# Reading an antibody interface with LpqH, side chain by side chain

The target is the Mycobacterium lipoprotein LpqH: MHSRLVAGAAALWVAGGVAGCSDPATAARPAGALPAGTAEISIGGATQGKTNAVNCSTTASLTAINTGDENSGTTSSIDSADGLAVQFTEIRNVGGFTGSYWADLGPAAEVEMTGGTYLMTGSATGFKADNPSARTTETFSIRVTC

The starting binder is an antibody Fv: VH: QVQLQESGPGLVKPSETLSLTCTVSGFSSSNDLRHWVRQAPGKGLEWLGVIYPDGSTNYNTPFTSRLTISVDTSKNQFSLKLSSVTAADTAVYYCARTYFLDIMHWGQGTLVTVSS VL: EIVLTQSPDFQSVTPKEKVTITCRASQSIEDFLHWYQQKPDQSPKLLIKHATYLDSGIPSRFSGSGSGTDFTLTINSLEAEDAATYYCQQDLIDPYTFGQGTKLEIK

The predicted pose of the binder on its target:
Amino acid sequence: MHSRLVAGAAALWVAGGVAGCSDPATAARPAGALPAGTAEISIGGATQGKTNAVNCSTTASLTAINTGDENSGTTSSIDSADGLAVQFTEIRNVGGFTGSYWADLGPAAEVEMTGGTYLMTGSATGFKADNPSARTTETFSIRVTC
Amino acid sequence: QVQLQESGPGLVKPSETLSLTCTVSGFSSSNDLRHWVRQAPGKGLEWLGVIYPDGSTNYNTPFTSRLTISVDTSKNQFSLKLSSVTAADTAVYYCARTYFLDIMHWGQGTLVTVSS
Amino acid sequence: EIVLTQSPDFQSVTPKEKVTITCRASQSIEDFLHWYQQKPDQSPKLLIKHATYLDSGIPSRFSGSGSGTDFTLTINSLEAEDAATYYCQQDLIDPYTFGQGTKLEIK
């Protein structure tokens, strides 16, 4: 059963306050990793650029990830209870596309984490802003580091 | 858990405007599509129109000159106005919404009779 | 406008029999086809979404199949409470359209 999710908690990453260490963000990252608090979204294979508007919260095994804002952005729920799984992804006017992915309504979206960066890939059903009367399916890729 | 409830007058005089409100209780998303559907007594289901998240609308062809759908997000409501009604507009009217742009969830329906 | 044509319009059936209802679309609607059950004086109730996916709480005797233009709703081992009118509905492109309905009655 899908329930409404409200994001509202912070991921706790504590770096020591000790002067003299290099910023971990300047160290070499695994390929595809992003700095903390950043996301990169592609719709239909076309990148929509990077954003620093990222909010993540975890309650029990569920992690809610918001990118962008209420008018243009994404909201995803990832369950980690039995390996990583995407429960849903809402896409709001990103690259002119508005749509959603729901687990159990088609091919499962994939999610993996490397170097603290989530990569979610799948297909969402919705509409394009320039033709809202016709439903369409778009592939999506959301790369995000909380 | 999400419920939709139609409200409005059950009797409307010919040539007047039929006006209904759908109240959504529970969670509502800015990406919801909000629909009106009707069913004349003994007949099939007829989709009237939709209002999209950006406030634009699409009305079924027979209704384009008479139908207005609008949203009041502060009250979690959307409404139907159908002008210049005749007896042919007598029907059960349903509001519906598409949650996260996926499937329609329907209200209970309300009968509107057009009669002198 | 996409026309959905159901078959049959009416069927009188005996409990425990298998029932098959078809819906044909005038053009491809991919899997954007949903099945509803409607009992007298009630709103339509969703049974099957996206051609094949059973909605939550719907008995497993209901199943759906098809894609593109030809779709089927199957009731394996009909029960008395399944007497109702059944509608297919498409939402690929506006206007949303419904089939004309299939009425099932108990013999």

The site on LpqH spans strands carrying E90, R92, T98, W102 and T125, and loops carrying D104, L105, F127 and the stretch from P132 to R135. Numbering runs sequentially along each chain, rather than following an antibody scheme.

Every structure and outcome here is computed, and none has been checked by experiment. Each variant is built on the running best and compared with it.

## The loops facing target R135 and E90

Light-chain F32 rests against target T125 and R135, so what does F32D do? Predicted affinity decreases sharply, and the complex cannot be modelled with confidence. Aspartate might seem a natural partner for arginine, but it probably cannot replace the ring's broad packing surface.

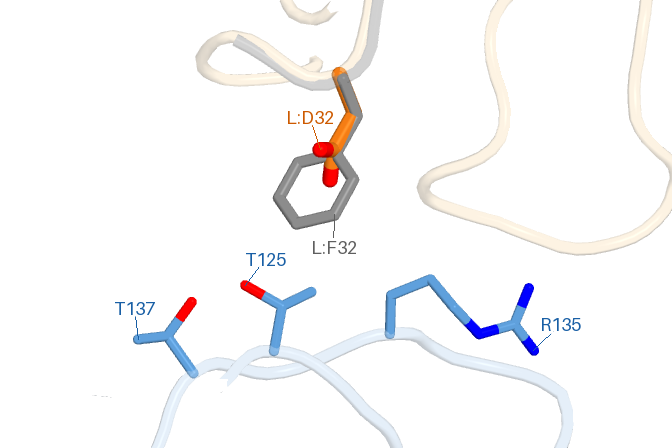
Light-chain F32D is laid onto the earlier pose, with the old side chain gray, the new one orange, and target T125, R135 and T137 blue. In every panel, a dashed line is a polar contact in that particular model; some don't hold up in repeat predictions, and the text doesn't count them.

What about heavy-chain S29H, where the serine only grazes target E90? Predicted affinity decreases. No reliable pose emerges, so crowding by the larger histidine is only a guess.

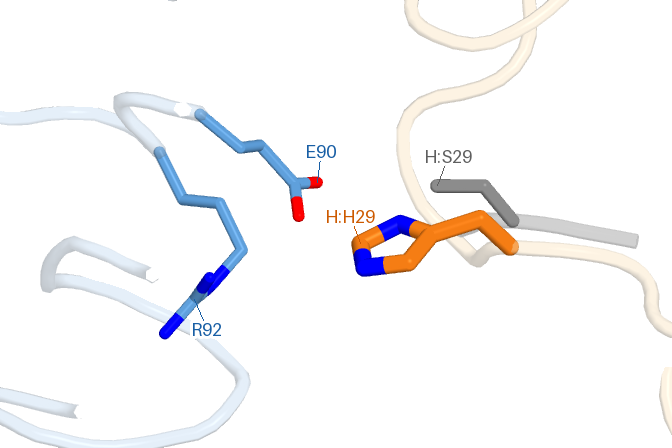
Heavy-chain S29H is shown with target E90 and R92.

Light-chain D94 forms a salt bridge with target R135 and lies against S133, sharing a backbone hydrogen bond with it. How does D94L fare? It decreases predicted affinity. Leucine preserves the contacts with S133 but cannot pair with the arginine, which suggests that the charge matters.

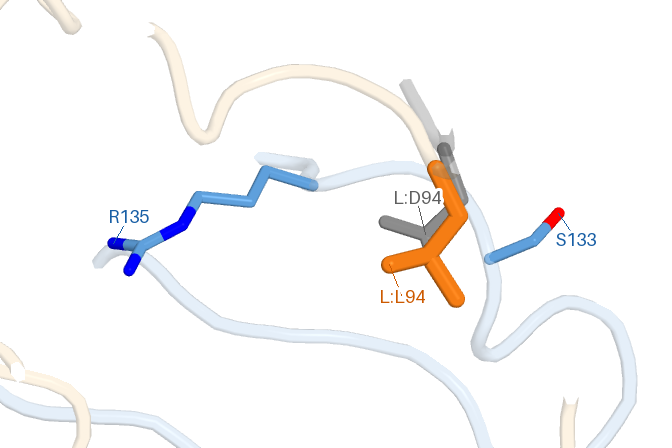
Light-chain D94L appears beside target S133 and R135.

Heavy-chain N31 hydrogen-bonds to target E90 and touches T98, while heavy-chain L101 meets target T98 and F127. What if N31S and L101W come together? The decrease in predicted affinity is large. With no trustworthy structure, the shorter serine and the bulkier tryptophan both remain suspects.

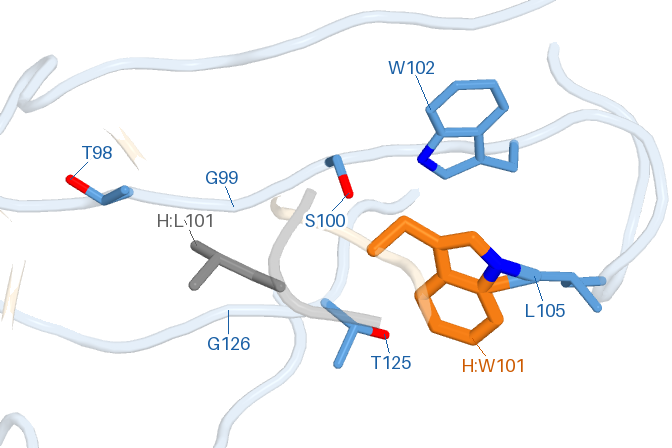
Heavy-chain L101W is drawn among target residues including T98, W102 and T125.

## The heavy chain along the target's strands

Heavy-chain D102, in CDR-H3, sits against target W102, and light-chain S56 touches target M1. What follows from heavy-chain D102L with light-chain S56G? Predicted affinity increases, and this variant becomes the running best.

The leucine settles against target L105 and T125, while the glycine has no lasting contact. A nonpolar side chain plausibly suits this patch better than a charge that must shed water, although neither change is tested alone.

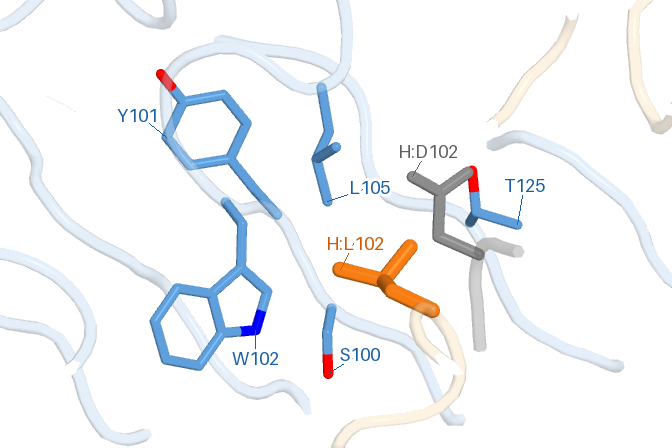
Heavy-chain D102L is shown with target S100, Y101, W102, L105 and T125.

Heavy-chain N31, in CDR-H1, now lies against target E90, R92 and T98. What does N31I bring? Predicted affinity increases, so the change is carried forward.

Isoleucine contacts target E90 and T98. Elsewhere, light-chain Y96 gains a hydrogen bond to target R135, and heavy-chain L102 leaves target T125. Even polar residues offer carbon surfaces, and a branched hydrophobic side chain may cover those of E90 and T98 better than asparagine does.

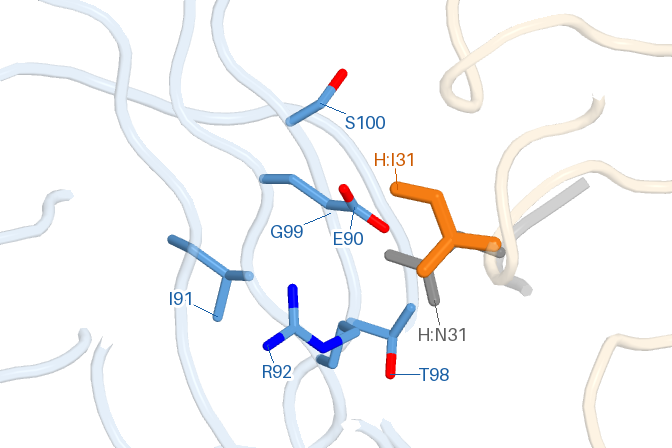
Heavy-chain N31I faces target E90 to R92 and T98 to S100.

Heavy-chain F100 nestles against target F88, S100 and W102, with a backbone hydrogen bond to S100. How does the interface respond to F100Q? With an increase in predicted affinity, making this the running best.

Glutamine lies along target W102 and L105 and hydrogen-bonds to D104. Heavy-chain L33 and Y52 gain contact with target F127, and Y52 bonds to the backbone of target P132. Meanwhile, heavy-chain L101 releases target T98 and F127, and heavy-chain L102 releases target W102. The benefit may come from the amide, which offers a bond the ring cannot, or from this wider resettling.

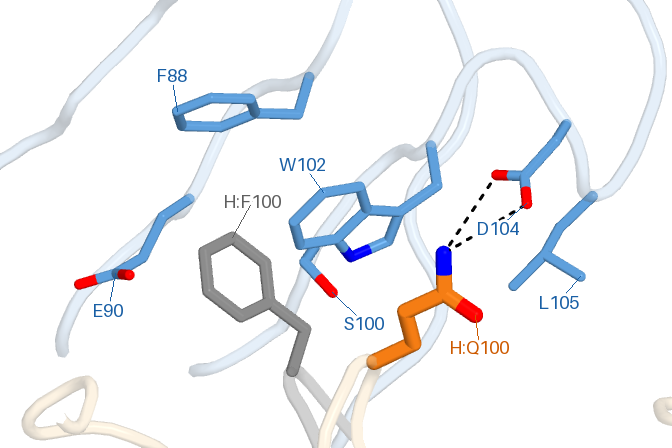
Heavy-chain F100Q appears with target F88, E90, S100, W102, D104 and L105.

## Heavy-chain CDR-H1 and CDR-H2, with light-chain CDR-L3

Heavy-chain P53 touches target F127, and light-chain L92 bonds backbone to backbone with target R135. What happens with P53M and L92Y together? Predicted affinity decreases steeply.

Both new residues keep those contacts, so the local picture explains little. Farther away, heavy-chain S29 loses its hydrogen bond to target E90, and heavy-chain Q100 switches its bond from target D104 to E90. Larger side chains or the loss of proline's rigidity may shift the fit.

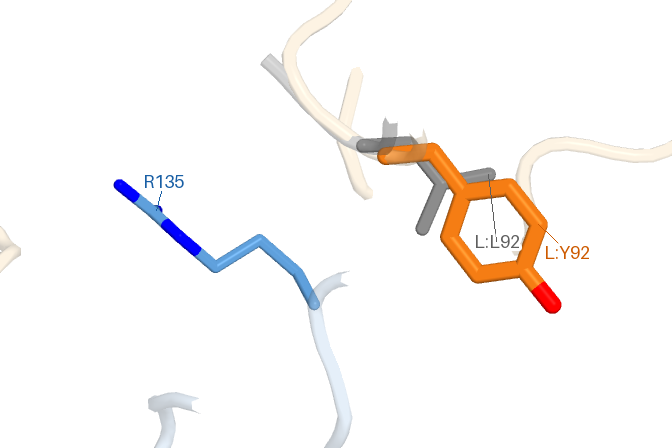
Light-chain L92Y is drawn beside target R135.

In the running best, heavy-chain I31 covers target E90, R92, T98 and G99, while light-chain D94 still pairs with target R135. Where do I31S and D94Q lead? To a large decrease in predicted affinity.

Serine hardly reaches the strands, and glutamine holds target S133 but forfeits the salt bridge. Light-chain D91 picks up a salt bridge to R135, apparently without making up the difference.

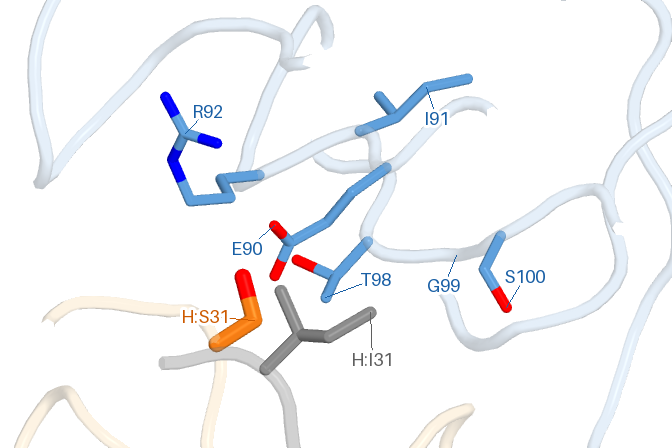
Heavy-chain I31S, from the paired variant, is shown with target E90 to R92 and T98 to S100.

And heavy-chain I31S alone, replacing that same strand-covering isoleucine? Predicted affinity again decreases sharply, so this change is enough for a large loss. Serine hydrogen-bonds to target E90, but the broad packing disappears, as does the bond from heavy-chain Q100 to target D104. Filling space seems to matter more at position 31 than offering a polar group.

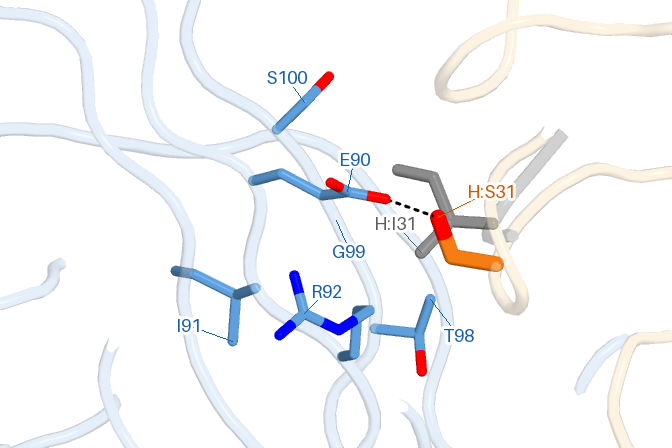
Heavy-chain I31S alone is shown with target E90 to R92 and T98 to S100.

## The light chain around target T125 and R135

Light-chain Y96 only brushes target R135. Does Y96Q make a difference? Predicted affinity decreases, though glutamine touches the arginine just as lightly. Direct contacts leave this unexplained. The tyrosine may help position neighbouring loops, since heavy-chain L33 and Y52 both slip off target F127.

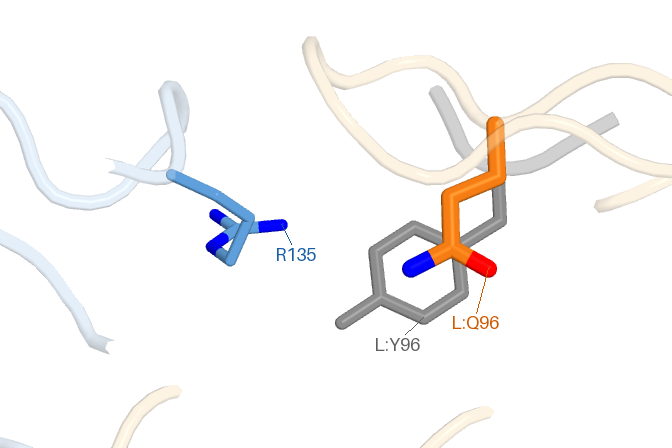
Light-chain Y96Q appears next to target R135.

Light-chain D91 makes a backbone hydrogen bond to target R135, so what comes of D91W? The result is a decrease in predicted affinity. Tryptophan keeps the bond and adds packing against target T125 and R135, but heavy-chain L33 and Y52 lose target F127. Making room for the ring may cost more than its contacts return.

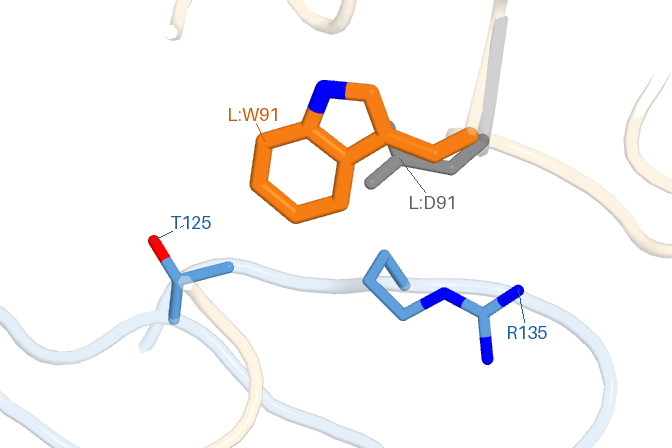
Light-chain D91W is shown with target T125 and R135, the old binder laid onto the new pose.

What does light-chain F32Q do in place of the ring lying on target T125 and R135? It decreases predicted affinity. Glutamine merely skims T125 and no longer meets R135, consistent with a need for a flat, nonpolar face here.

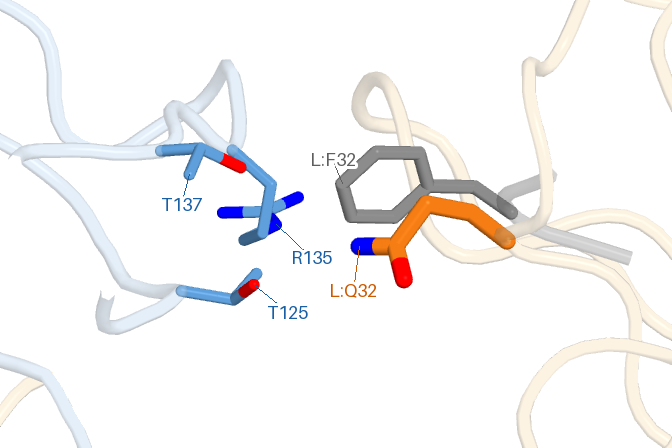
Light-chain F32Q is drawn with target T125, R135 and T137.

Light-chain K49, a framework residue, forms a salt bridge with target D104 and touches L105. What if K49L accompanies light-chain F32R, which replaces the same ring over T125 and R135? Predicted affinity decreases for the pair.

Arginine trades the ring's packing for a hydrogen bond to target T137, while leucine keeps L105 but loses the salt bridge. Either loss could be responsible, as could placing a positive charge near target R135.

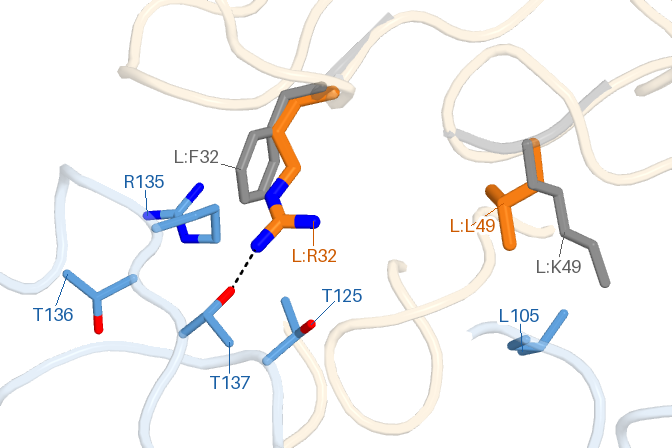
Light-chain F32R and K49L appear with target L105, T125 and R135 to T137, the old binder laid onto the new pose.

## The heavy-chain edge near target E70

Heavy-chain S30 makes only glancing contact with target E70, E90 and R92. How does S30R fare? Predicted affinity decreases. Arginine reaches E70 and forms a salt bridge, but heavy-chain L33 and Y52 lose target F127, and Y52 loses its bond to target P132. A probably exposed ion pair may be too weak to repay those losses.

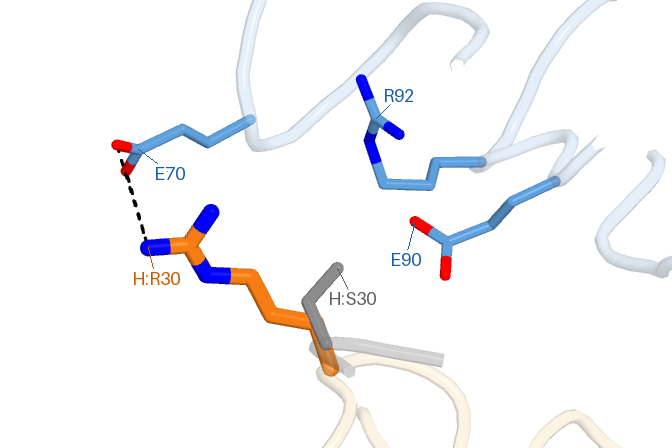
Heavy-chain S30R is shown with target E70, E90 and R92.

## The whole interface

The best design overall carries heavy-chain N31I, F100Q and D102L with light-chain S56G, and its predicted affinity is far above that of the start.

Its sequence is: VH: QVQLQESGPGLVKPSETLSLTCTVSGFSSSIDLRHWVRQAPGKGLEWLGVIYPDGSTNYNTPFTSRLTISVDTSKNQFSLKLSSVTAADTAVYYCARTYQLLIMHWGQGTLVTVSS VL: EIVLTQSPDFQSVTPKEKVTITCRASQSIEDFLHWYQQKPDQSPKLLIKHATYLDGGIPSRFSGSGSGTDFTLTINSLEAEDAATYYCQQDLIDPYTFGQGTKLEIK

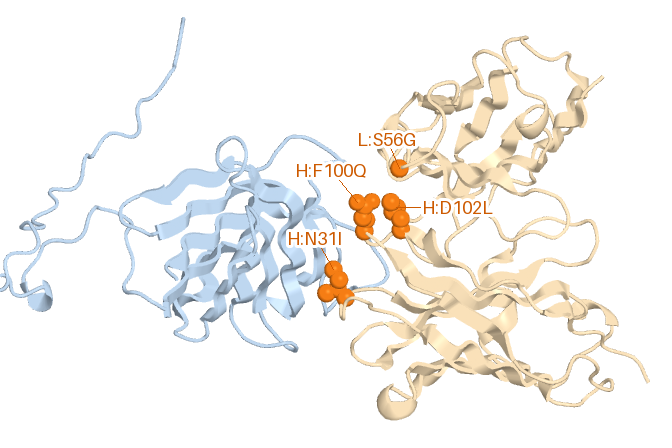
The final complex shows the target in pale blue and the binder in pale orange, with side chains that differ from the start as orange spheres.

On the heavy chain, the predictions favor a branched hydrophobic residue at 31 to cover the target's strands, and glutamine at 100 to lie along target W102 and reach D104. Leucine is favored over aspartate at 102, at least alongside light-chain G56. Heavy-chain L33, Y52 and P53 gather around target F127, a cluster that many weaker-ranked variants disturb.

On the light chain, they favor an aromatic ring at 32 against target T125 and R135, an acidic residue at 94 to pair with R135, and tyrosine over glutamine at 96. Light-chain K49 and Y53 hold the target loop around L105, though neither is tested alone.

The predictions argue against serine at heavy-chain 31, polar replacements for light-chain F32, and added bulk at heavy-chain 29 and 30 or light-chain 91. A new salt bridge or extra packing is best judged together with what the rest of the interface gives up for it.